# Fitting a nanobody to a greasy patch with acidic neighbours

How do you cover a hydrophobic patch that has negative charges beside it? Leucines and isoleucines favour close nonpolar company, while glutamates and aspartates need water or a polar partner. That is the problem posed by this site on a YdgH/BhsA/McbA-like domain-containing protein from Thorsellia anophelis, and our binder is a 125-residue nanobody.

Target sequence: MNFFKIGLVMALTFMFSSVWAAELVEVQNGQRIGSIVESSHNGIEEGLARIAIQADEMGGKSYRITGINDNENGSFNIFAEVYR

Starting nanobody: QVQLQESGGGLVQAGGSLRLSCAASGRTSSIKTVGWFRQAPGKEREFVAAITLGLNYIKYVDSVKGRFTISRDNSKNTVYLEMNSLKPEDTAVYYCGAAPSYLSNPSDPSKYDYWGQGTQVTVSS

A model of the two together, with the target as the first chain:
Amino acid sequence: MNFFKIGLVMALTFMFSSVWAAELVEVQNGQRIGSIVESSHNGIEEGLARIAIQADEMGGKSYRITGINDNENGSFNIFAEVYR
Amino acid sequence: QVQLQESGGGLVQAGGSLRLSCAASGRTSSIKTVGWFRQAPGKEREFVAAITLGLNYIKYVDSVKGRFTISRDNSKNTVYLEMNSLKPEDTAVYYCGAAPSYLSNPSDPSKYDYWGQGTQVTVSS
């Protein structure tokens, strides 16, 4: 009983750790497949994390930040290109 | 750990130019923001400019806009502060700081984990 539960937890953990978010790059390193505009209200790091997930969901392997607009109210608009 | 070393300071006449360098060593791949600060005697450390590495999000204090340029070389281990049209009020010890995150408020010195020893800039009238 305990070994089954341990095995199930490890399998679920393994499934989560095998999910890759797209990599932030400074220059285009593949075919452009789209773009992302992300509004972040909790800083640049939150916005980048959400962009990485969105880029991966689009089938992208990498993304490049093309612009960041500071809205001067605690939020940022972050612009990215996504590559395959 | 990360170690930072500033260089390029000196004595210069008003209207002159200097280029400061902030060279990083150690685990430099963890550095995501580099900022320049300055401190005149008896004053608090003041924000000058910052760059987020890999994003090229750049911020300047208003008093240096149009005169100072922050940049980095392609190696990503050195950040520069090119200072043009220098004024006596720019006289200070200049420090570079580094953070392992992309800072949304890079003007806050408490957000920086690593600091250099400083380089003196003196602008004579």

All structures and binding outcomes here are computational estimates, and none has been measured. Numbering runs sequentially along each chain, without an antibody scheme.

The target offers I44, E45 and L48 from helical structure, I65, I68, D70 and F76 from strands, and L24, V25, E26 and G43 from loops. The nanobody meets it with L55 and Y57 in CDR2, Y102 and S104 in CDR3, and framework residues R72 and K76, both salt-bridged to the target's E26. Each step alters the current lead, which at first is the starting nanobody.

## 1. Position 57

If we replace Y with L at position 57, the prediction is much looser binding. The original tyrosine rests against the target's I44, I68 and F76 and hydrogen-bonds to its D70. Leucine is hydrophobic but has neither ring nor hydroxyl, and the variant finds no reliable binding arrangement.

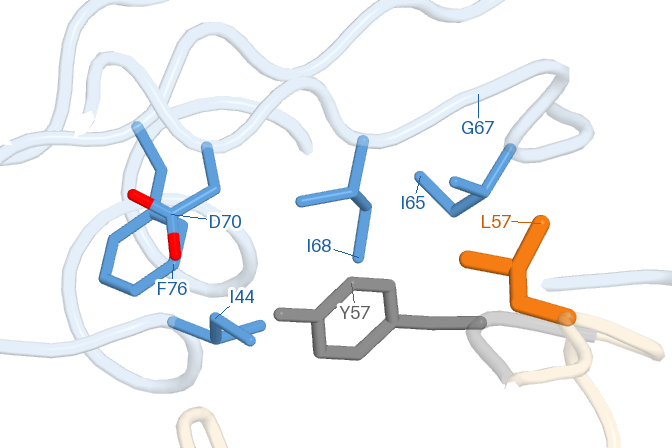
Y to L at position 57 near target I44, I68, D70 and F76, with the old side chain gray, the new one orange and the target's residues blue. In every panel, a dashed line is a polar contact in that particular model; the text goes by what most predictions agree on, which may be fewer bonds.

## 2. Positions 57 and 102

Owing to Y to Q at position 57 and Y to R at position 102, the modelled complex weakens sharply. Y102 normally lies against the target's L24, E45 and L48, with a backbone hydrogen bond to E45. Arginine might seem a natural partner for that glutamate, but the pair of replacements removes two aromatic rings, and no convincing complex emerges.

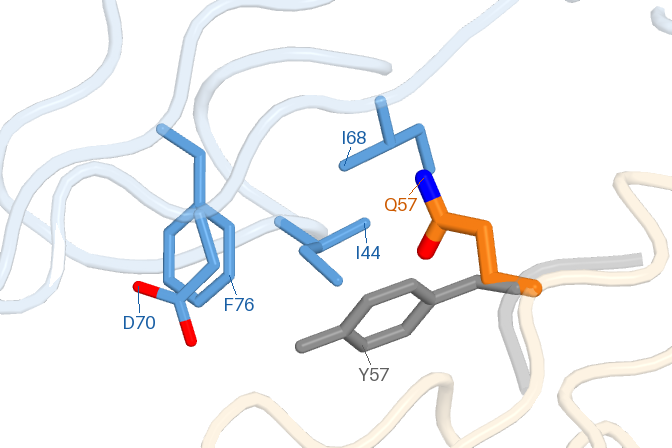
Y to Q at position 57, laid onto the earlier design's pose, with target I44, I68, D70 and F76.

## 3. Positions 55 and 102

The predicted outcome of L to F at position 55 and Y to N at position 102 is a large loss of binding. L55 sits among the target's L24, L48, I65 and I68. Phenylalanine adds bulk there while asparagine removes nonpolar surface nearby. The placement becomes uncertain, and either change could be responsible.

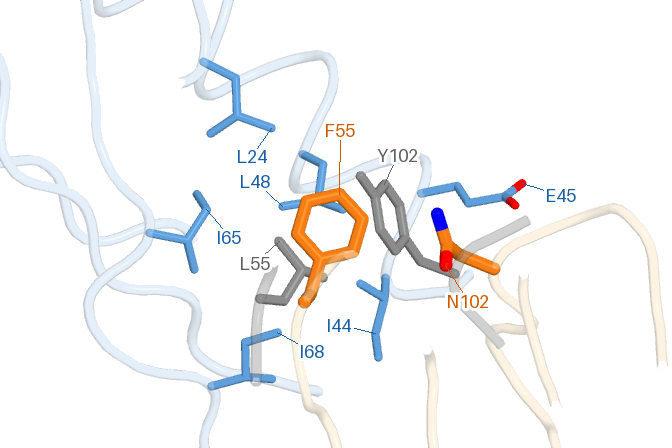
L to F at position 55 and Y to N at position 102, with target L24, I44, E45, L48, I65 and I68.

## 4. Position 57

If Y to S at position 57 goes ahead, the current lead is expected to remain by far the better binder. Serine keeps a hydroxyl but is probably too short to stand in for tyrosine against the target's I44, I68, D70 and F76. Again, no dependable complex appears.

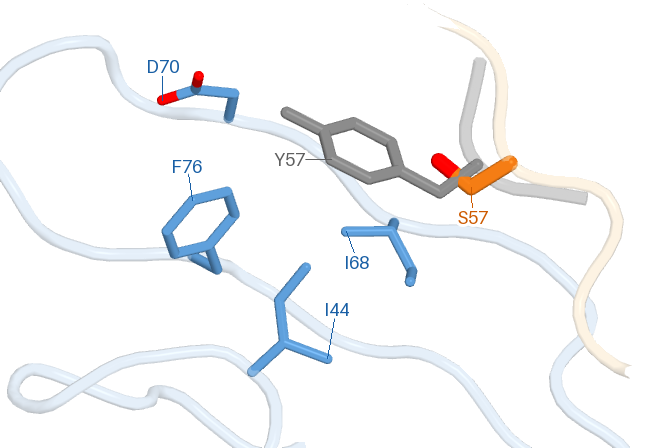
Y to S at position 57, laid onto the earlier design's pose, with target I44, I68, D70 and F76.

## 5. Positions 54 and 104

Next come G to N at position 54 and S to G at position 104: a regression in predicted binding. N54 leans on the target's E26, which glycine only grazes. G104, however, gives up serine's hydrogen bond to the target's I44 backbone and most of its contact with F76. That loss is a plausible cause, though the pairing prevents proof.

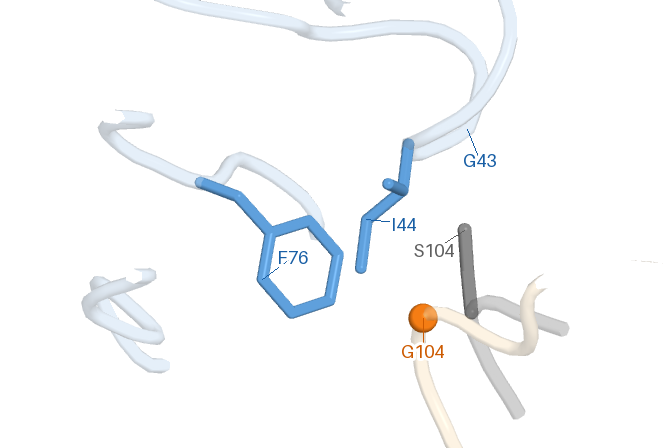
S to G at position 104, with target G43, I44 and F76.

## 6. Position 55

The mutant with L to W at position 55 is predicted to bind less avidly than the current lead. Tryptophan keeps the target's L48, I65 and I68 and adds a backbone hydrogen bond with I68, but loses L24, and the nanobody shifts.

New polar contacts form, from binder K32 and Y102 to target E26 and from binder N56 to the target's T66 backbone. Meanwhile R72 loses its salt bridge, and Y102 loses both L24 and its backbone bond to E45. The larger ring seems to fit only by disturbing its neighbours.

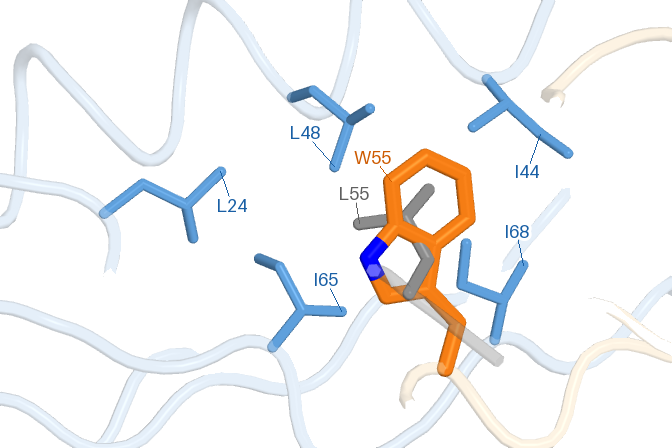
L to W at position 55, with target L24, I44, L48, I65 and I68.

## 7. Position 101

If we introduce S to V at position 101, in CDR3, predicted binding holds steady. Both side chains merely brush the target's E45, so trading a hydroxyl for a small hydrophobic group apparently matters little. The starting design remains the lead.

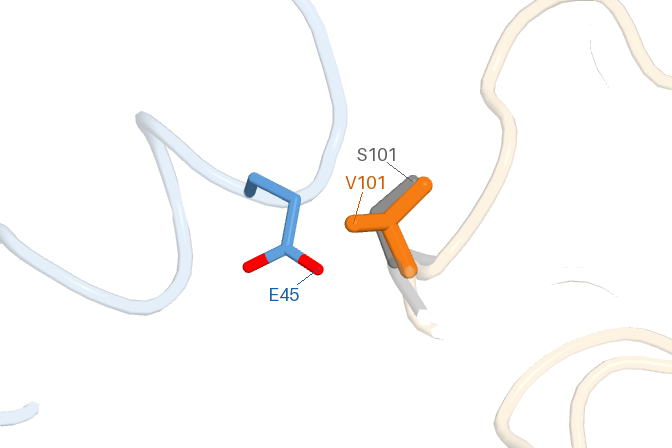
S to V at position 101, beside target E45.

## 8. Positions 32 and 101

With K to I at position 32, in CDR1, and S to F at position 101, the computed complex weakens greatly. Both original residues make only glancing contact with the target's E45, yet the variant has no trustworthy placement. Removing a positive charge or adding a ring near that acid might hurt, but the contacts do not settle it.

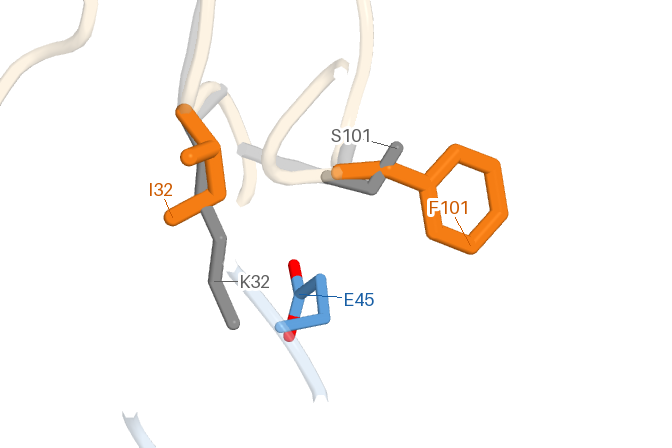
K to I at position 32 and S to F at position 101, laid onto the earlier design's pose, with target E45.

## 9. Position 54

The expected result of G to M at position 54 is a gain in binding. Where glycine scarcely reaches the target's E26, methionine lies along L24, V25 and E26. Its flexible, nonpolar chain probably helps by covering more of this loop. The M54 design becomes the current lead.

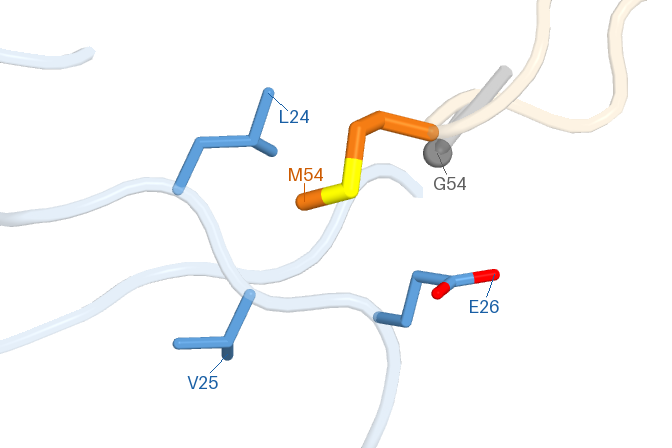
G to M at position 54, with target L24, V25 and E26.

## 10. Positions 55 and 104

If L to W at position 55 and S to N at position 104 go ahead, the current lead stays far ahead in predicted binding. No credible arrangement survives. Tryptophan is already unfavourable alone in step 6, and asparagine may fit poorly where serine meets the target's I44 and F76, though its share is unknown.

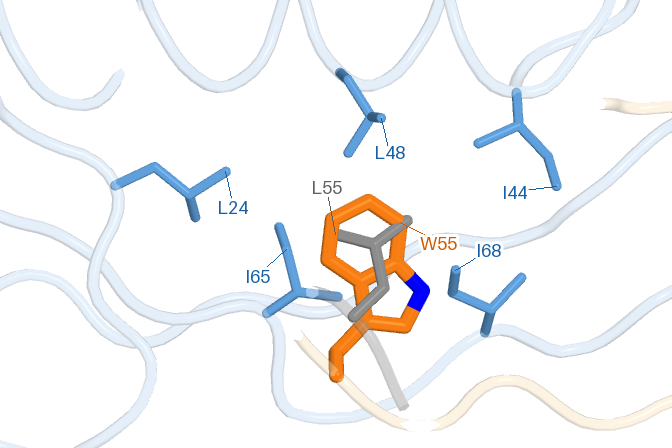
L to W at position 55, with target L24, I44, L48, I65 and I68.

## 11. Position 100

For P to G at position 100, the forecast is no real change from the current lead. Neither residue makes lasting contact with the target, and any extra CDR3 flexibility brings no evident benefit. Proline stays.

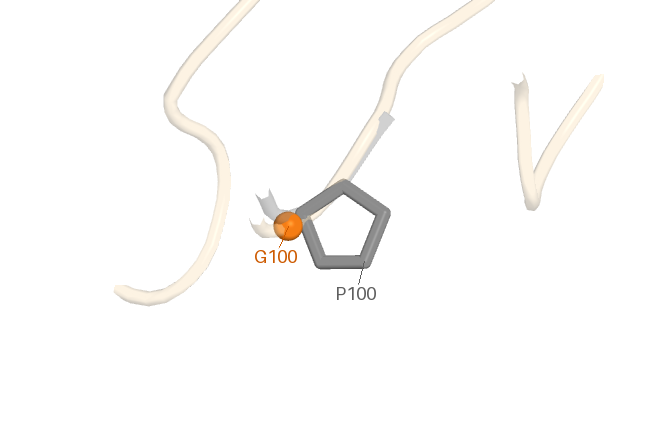
P to G at position 100, with no target residue close enough to be drawn.

## 12. Positions 52 and 106

The mutant with T to L at position 52 and P to V at position 106 is predicted to bind far more avidly than the current lead. The contacts do not explain this well. In CDR2, L52 just reaches the target's I44, while in CDR3, position 106 stays clear of the target. Binder Y57 even loses its packing against I44 and F76.

The loops may settle more favourably, but neither replacement can be credited alone. Both join M54 in the new lead.

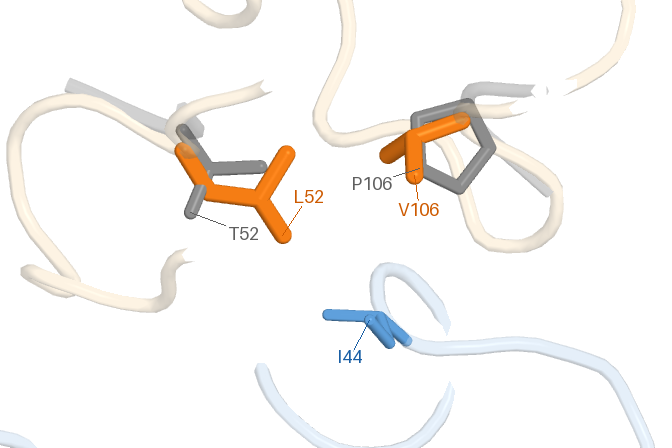
T to L at position 52 and P to V at position 106, with target I44.

## 13. Position 101

If we bring S to V at position 101 into this lead, modelled binding stays level. Valine now packs against the target's E45, which serine only skims. A nonpolar touch on a charged residue seems to be worth little, and serine is kept.

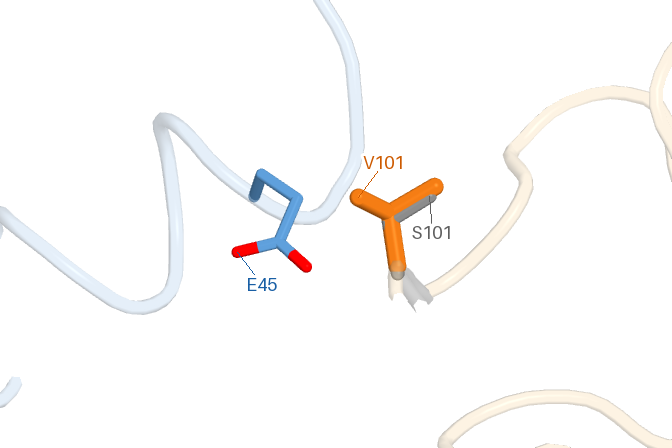
S to V at position 101, with target E45.

## 14. Positions 52 and 57

Owing to L to M at position 52 and Y to K at position 57, the predicted complex weakens substantially. M52 and Y102 now pack against the target's I44, while K57 keeps tyrosine's contact with I68 and hydrogen-bonds to its backbone. More contacts evidently need not help. Losing the ring is a likely cost, consistent with steps 1 and 4, but methionine may contribute.

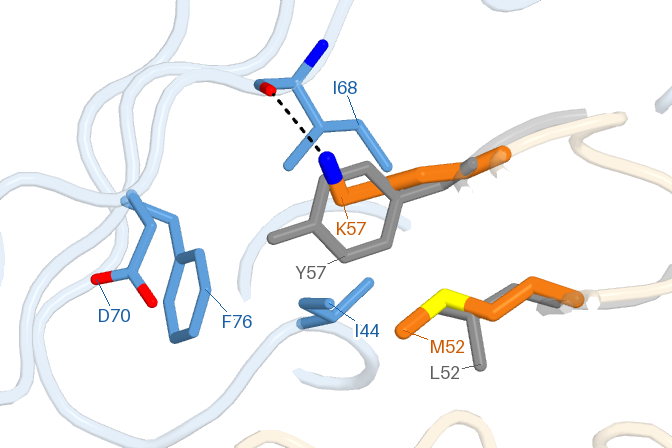
L to M at position 52 and Y to K at position 57, with target I44, I68, D70 and F76.

## 15. Position 55

The computed outcome of L to F at position 55 is a large loss of binding. Phenylalanine touches the same target residues as leucine (L24, L48, I65 and I68), and binder K59 gains a salt bridge to target D70. The contacts alone offer no explanation, but a flat, rigid ring may suit this spot less well than a branched chain.

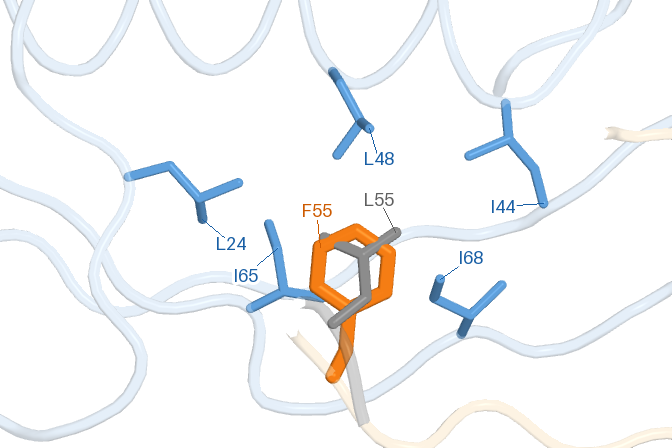
L to F at position 55, with target L24, I44, L48, I65 and I68.

## 16. Positions 55 and 101

If L to S at position 55 and S to Y at position 101 go ahead, the current lead is predicted to be much the stronger binder. S55 retains only I65 of leucine's target partners. Y101 hardly meets the target's E45, and Y102 stops packing against it. Leaving the hydrophobic patch uncovered is a likely cost, though Y101 may add to it.

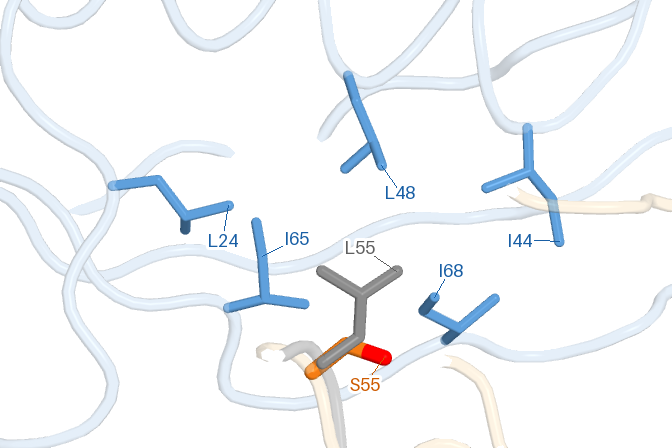
L to S at position 55, with target L24, I44, L48, I65 and I68.

## What this target wants

The best design comes from step 12 and carries L52, M54 and V106. It is predicted to bind far better than the start, with moderate confidence in the modelled interface.

Final nanobody: QVQLQESGGGLVQAGGSLRLSCAASGRTSSIKTVGWFRQAPGKEREFVAAILLMLNYIKYVDSVKGRFTISRDNSKNTVYLEMNSLKPEDTAVYYCGAAPSYLSNVSDPSKYDYWGQGTQVTVSS

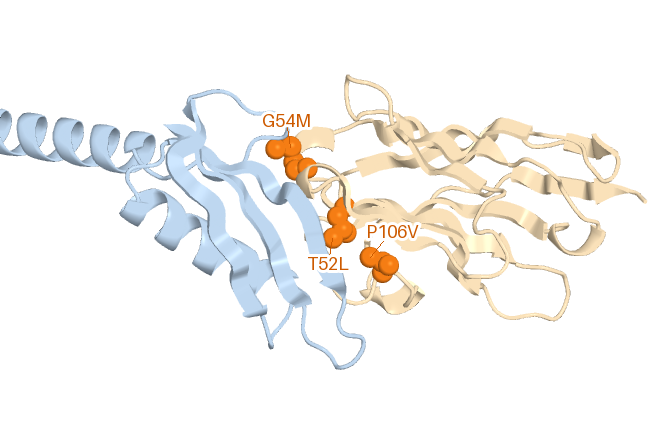
The whole final complex, with the target pale blue, the binder pale orange and side chains that differ from the start as orange spheres.

The predictions favor a mid-sized aliphatic residue, leucine, at binder position 55, among the target's L24, L48, I65 and I68. They favor methionine's flexible reach at 54, along target L24 to E26, and tyrosine at 57, against I68. L52 and V106 are supported as a pair.

Y102 over the target's L24, E45 and L48, and the small hydrogen-bonding S104 beside I44 and F76, look worth keeping, although both are changed only alongside other positions. Binder R72 and K76 supply positive charge for target E26, but are never tested by replacement.

The predictions argue against large rings at 55 and against giving up the tyrosine at 57, while glycine at 100 and valine at 101 offer nothing. Overall they favor covering the nonpolar patch with well-fitted side chains, since new hydrogen bonds and salt bridges do not rescue the variants that disturb it.